# Nanobody design against a human CUB domain-containing protein

The target was a human CUB domain-containing protein, or possibly one domain of it, with this sequence: PFATAPSDCGGHYTDEYGRIFNYAGPKTECVWIIELNPGEIVTVAIPDLKGFACGKEYVEVLDGPPGSESLDRICKAFSTFYYSSSNIITIKYSREPSHPPTFFEIYYFVDAWSTH

The site was a patch of β-strands and adjoining loops, rich in aromatic side chains. The starting nanobody was: DVQLVESGGGLVQPGGSLRLSCAASGFTSVKSTMGWFRQAPGKEREFIGAIIEVFDFTYYADSEQGRFTISRDNSKNTLYLQMNSLRPEDTAVYYCAKTERLTSRYARPEAYDYWGQGTLVTVSS

Numbering is sequential along each chain and follows no antibody scheme. Target residues are always labelled as such, and all others belong to the binder. All structures and effects on binding were computed rather than measured.

At the start, F55 and F57 of CDR2 covered the strands around target Y17, F81 and Y107. CDR3 ran along target F109 and the loop at target D111 to W113, while K31 of CDR1 formed a salt bridge with target E16. Each design was made from the best one so far, called the template, and compared with it.

1. K31E+R101G+Y106L left predicted binding about unchanged, and the template stayed. E31 hydrogen-bonded to target Y17 but replaced the salt bridge with a like charge near target E16. In CDR3, G101 gave up target A112, while L106 met target F81 as tyrosine had. Either the lost contacts mattered little or new ones offset them.

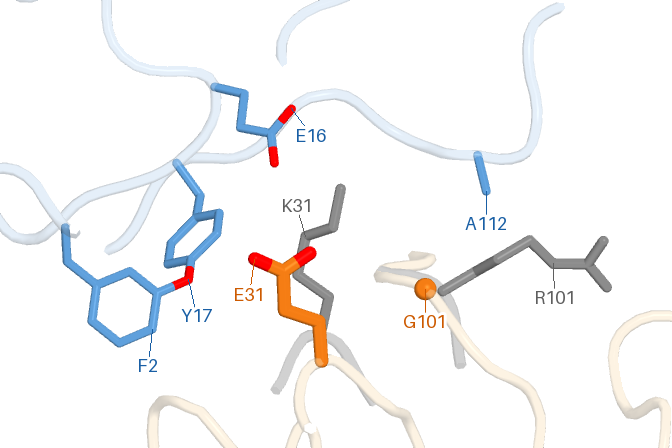
K31E+R101G with target F2, E16, Y17 and A112, showing old side chains in gray, new ones in orange and target residues in blue. Throughout, dashed lines are the polar contacts of just the one model drawn; the description keeps to bonds found in a majority of the models.

2. M34E+D56N+A111V scored about level with the template and was set aside. Neutral N56 in CDR2 reached target F2, which the aspartate had not. Positions 34 in CDR1 and 111 in CDR3 made no lasting contact before or after.

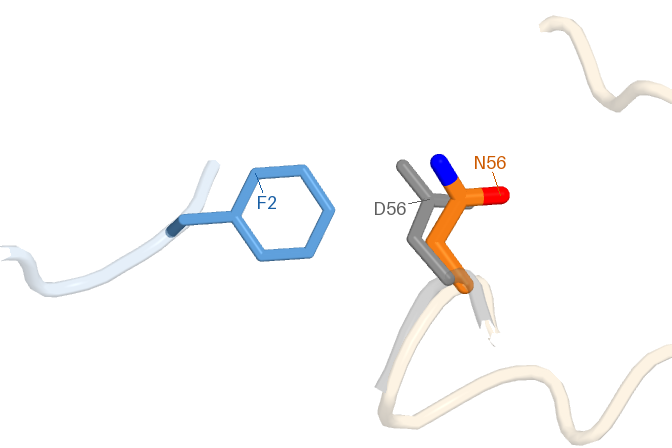
D56N with target F2.

3. With Y59F+R105Y+A111V, predicted binding was stronger, and this became the template. F59 in CDR2, lacking the hydroxyl, kept target F81 and added target S79. In CDR3, Y105 extended the arginine's contact with target W113 to target D111 and S114, and V111 also met the tryptophan. Fuller packing around these rings may have helped, though no edit was isolated.

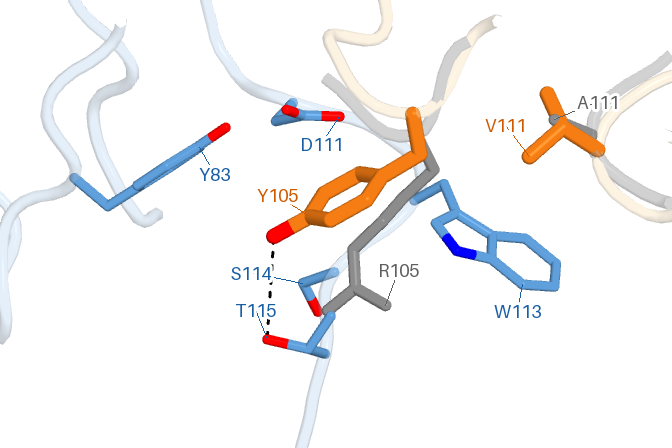
R105Y+A111V with target Y83, D111, W113 and S114.

4. T103S+Y106L improved predicted binding, and both edits were carried forward. The smaller CDR3 side chains kept their roles, S103 bonding to target D111 and L106 resting against target F81. In CDR2, I52 gained target F81 and T58 a backbone hydrogen bond to target S79, so the benefit may have come from a reseating of that loop.

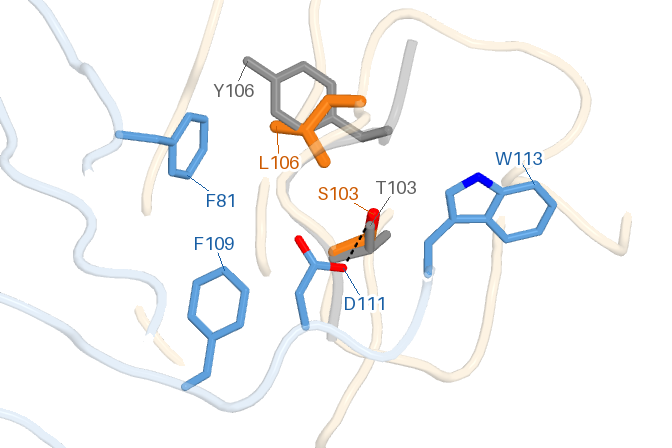
T103S+Y106L with target F81, F109, D111 and W113.

5. F59Y+Y105R made no clear difference to predicted binding and was not kept. Y59 touched the same residues as phenylalanine. R105 left target D111 but bonded to the backbone of target W113, perhaps offsetting the hydrogen bonds lost from S103 and S104.

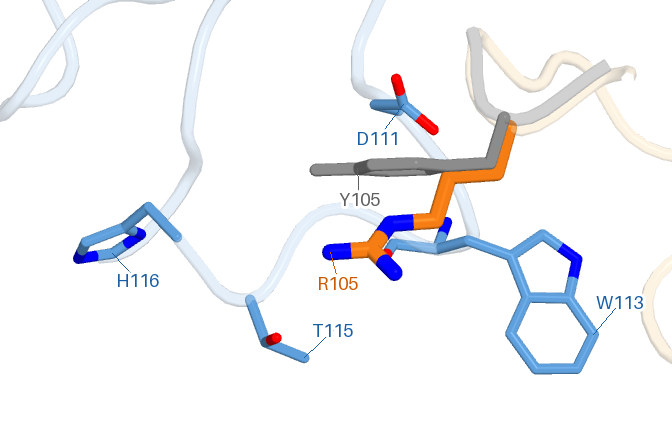
Y105R with target D111, W113, T115 and H116.

6. After M34E+S103T+Y105R, predicted binding was essentially unchanged, and the template stood. E34 stayed off the interface. T103 kept the bond to target D111 and added contact with target W113, while R105 held only the tryptophan. Either small hydroxyl side chain seemed to suit position 103.

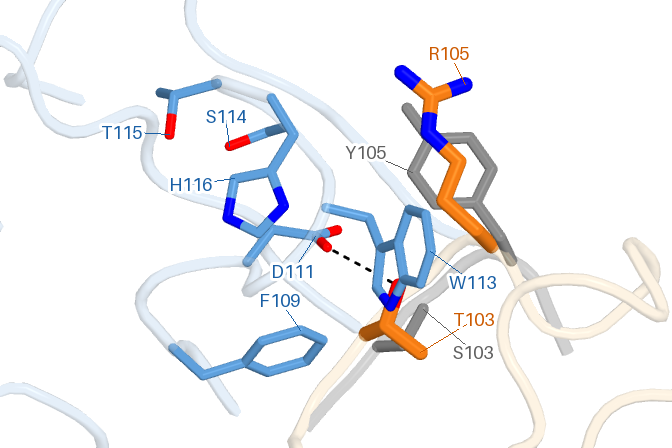
S103T+Y105R with target F109, D111 and W113.

7. Y105R+V111A scored about the same as the template, which was retained. R105 lost the tyrosine's contact with target D111, but both new side chains still lay against target W113, and S103 gained a hydrogen bond to it. The tryptophan apparently remained adequately covered.

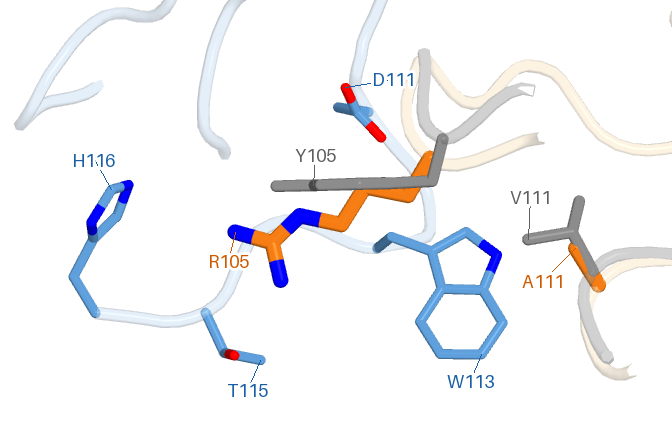
Y105R+V111A with target D111, W113, T115 and H116.

8. V30D+Y105R was expected to enhance affinity slightly and became the template. In CDR1, valine had only grazed target Y17, whereas D30 leaned on it and formed a hydrogen bond, as a carboxylate can with a tyrosine hydroxyl. R105 again kept only target W113. Earlier designs with Y105R had been neutral, which hinted at a role for D30 without establishing it.

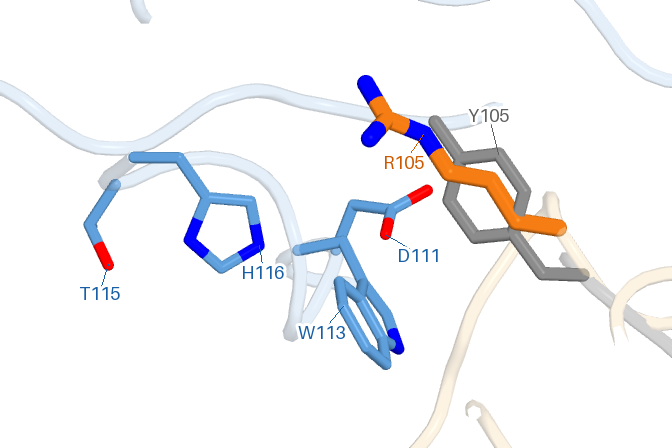
Y105R with target D111, W113, T115 and H116.

9. M34E+S103T scored slightly below the template and was dropped. E34 remained out of contact, and T103 preserved the bond to target D111. Across the site, D30 lost its bond to target Y17 and K31 its salt bridge, but the edited residues' own contacts did not explain the decline.

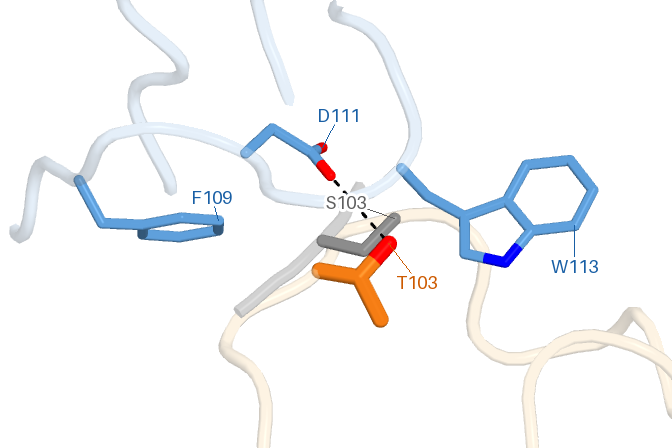
S103T with target F109, D111 and W113.

10. With F55T+R101I, predicted binding was far weaker, and the template stayed. F55 had spanned target Y17, G18, R19 and Y107, whereas T55 reached only target F2 and Y107. I101 kept target A112 and added target H116, so the missing ring was the likelier cause. A glycine such as target G18 leaves room on a strand's surface that a flat ring can fill and threonine probably cannot.

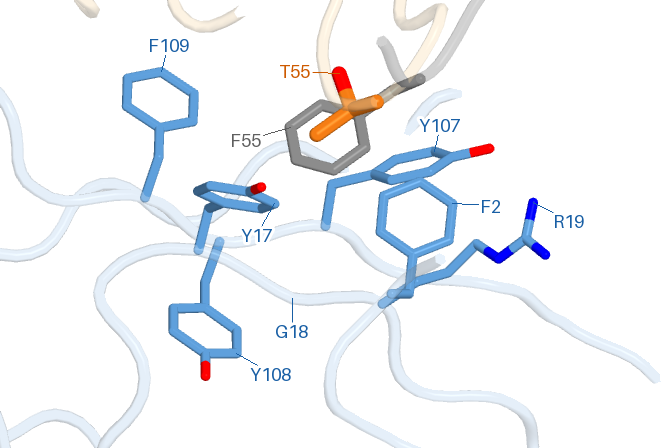
F55T with target F2, Y17, G18, R19 and Y107.

11. D30V+S103T+V111A reduced predicted binding and was discarded. V30 could not hydrogen-bond to target Y17 and scarcely reached it, while T103 and A111 kept their partners. F55 also slipped off target G18 and F57 off target I46, so several small losses may have added up.

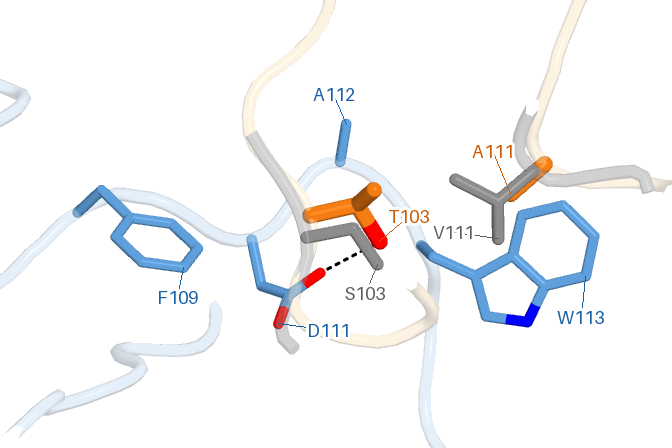
S103T+V111A with target F109, D111, A112 and W113.

12. F59Y+V111A scored below the template and was not adopted. Y59 kept target F81 and added target S79, but A111 lost target W113, and the hydrogen bonds from D30 and S103 disappeared. Alanine had reached the tryptophan in designs 7 and 11, so it may simply be a less dependable partner than the larger valine.

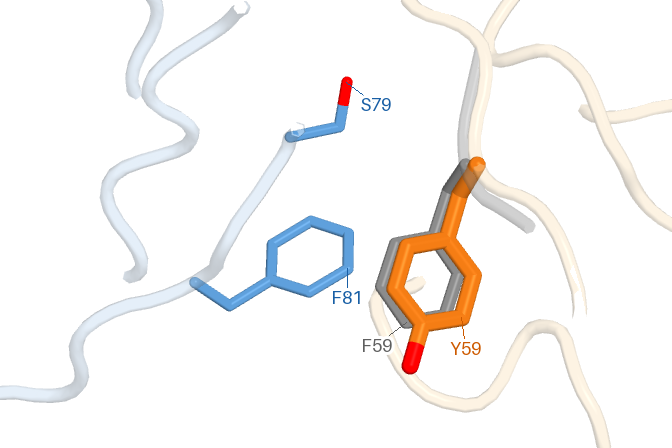
F59Y with target S79 and F81.

13. V54D+L102M+V111E was expected to reduce affinity, and the template stood. D54 in CDR2 retained the backbone bond to target R19, and M102 in CDR3 reproduced leucine's contacts with target Y17, F109 and A112. E111, however, only brushed target W113. Placing two carboxylates beside aromatic surfaces was a plausible cost.

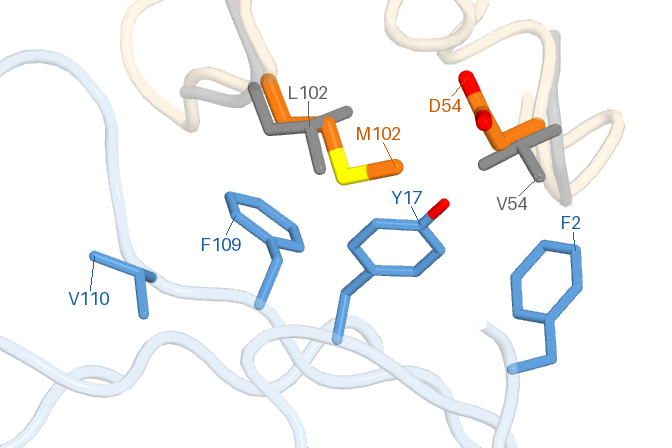
V54D+L102M with target F2, Y17, F109 and V110.

14. F59Y+S103T+L106G slightly improved predicted binding and became the template. Y59 and T103 kept their partners, whereas G106 gave up target F81 and D30 lost its hydrogen bond. Meanwhile K31 regained target Y17, F55 reached target F109 and S104 bonded to target Y83. Glycine may have let CDR3 settle differently, though it was not tested alone.

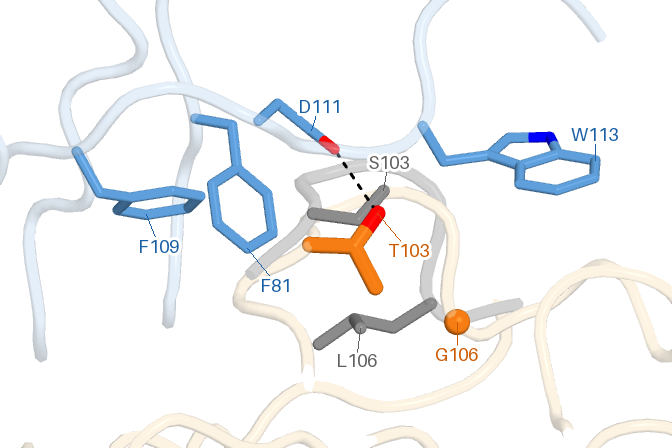
S103T+L106G with target F81, F109, D111 and W113.

15. Predicted binding was weaker with V54L+F57I, and neither edit was kept. F57 had covered target A45, I46, P47, S79, F81 and Y107, of which I57 retained only the last. L54 stayed on target Y17 but lost the backbone bond to target R19, and F55 lost target G18 and R19. Both edits were hydrophobic, which suggested that shape mattered here too.

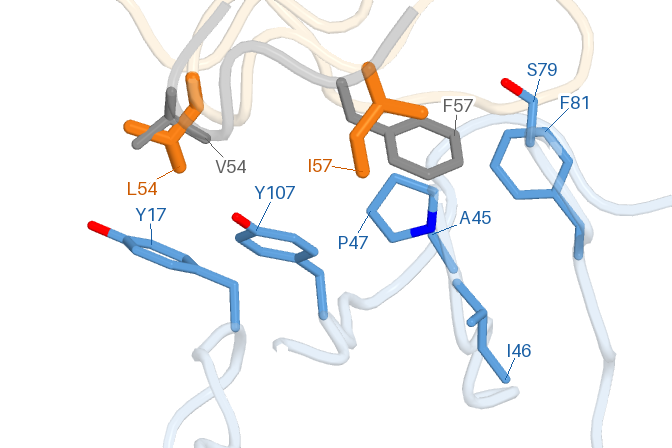
V54L+F57I with target Y17, A45, I46, P47, S79, F81 and Y107.

16. T103I+E110I scored below the template and was set aside. Without a hydroxyl, I103 exchanged the bond to target D111 for contact with target A112. Further along CDR3, I110 lost the glutamate's marginal contact with target W113, and V111 left that ring too. The target aspartate probably preferred a hydrogen-bond donor, although either edit could have contributed.

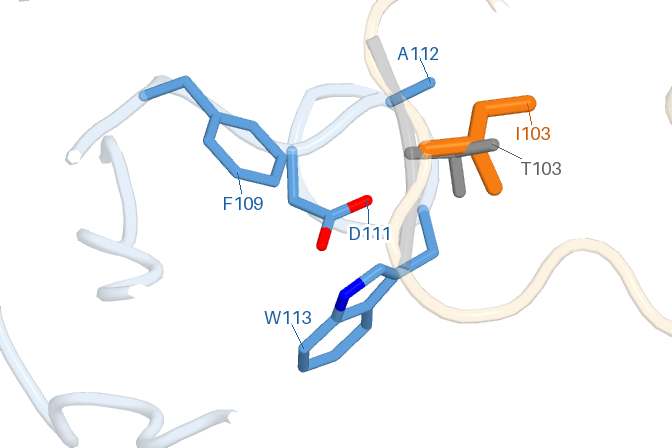
T103I with target F109, D111, A112 and W113.

17. F57T+L102I+R105Y reduced predicted binding, leaving the template in place. Of the broad patch under F57, T57 kept only target Y107. I102 preserved leucine's contacts, and Y105 traded target Y83 for target D111 while staying on the tryptophan. As in design 15, losing the ring at position 57 was the likeliest explanation.

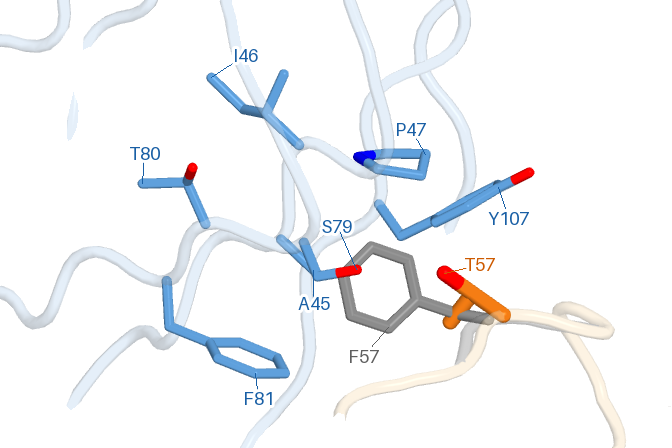
F57T with target A45, I46, P47, S79, F81 and Y107.

The best overall was design 14, which differed from the start by V30D+Y106G+A111V. Its predicted binding was far stronger than the starting nanobody's, and its interface was modelled with confidence. Its sequence was: DVQLVESGGGLVQPGGSLRLSCAASGFTSDKSTMGWFRQAPGKEREFIGAIIEVFDFTYYADSEQGRFTISRDNSKNTLYLQMNSLRPEDTAVYYCAKTERLTSRGARPEVYDYWGQGTLVTVSS

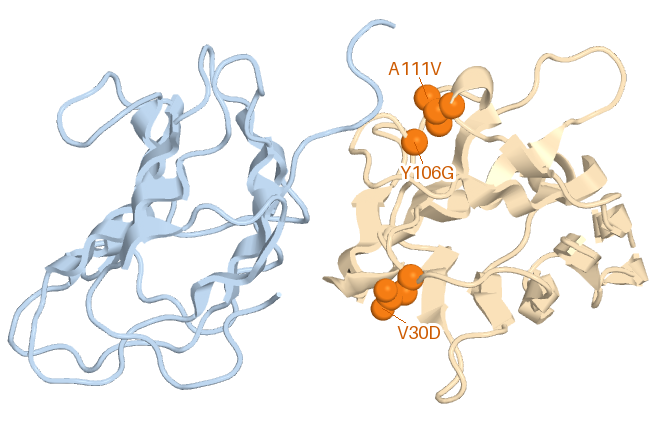
The final complex, with the target in pale blue, the binder in pale orange and side chains that differ from the start as orange spheres.

The predictions favored aromatic rings at CDR2 positions 55 and 57, one over target Y17 to R19 and the other across target A45 to P47 and F81, with V54 holding a backbone bond to target R19. In CDR3 they favored an aliphatic residue at 102 against target Y17 and F109, small hydroxyl side chains at 103 and the unedited 104 facing target D111, and valine at 111 beside target W113. They accepted phenylalanine or tyrosine at 59 and arginine or tyrosine at 105, and required no side chain at 106. D30 arrived with a slight gain, but its hydrogen bond did not persist. Although edits were always tested in combination, the predictions argued against smaller, nonaromatic residues at 55 or 57, removing the hydroxyl at 103, and placing acids at 54 and 111.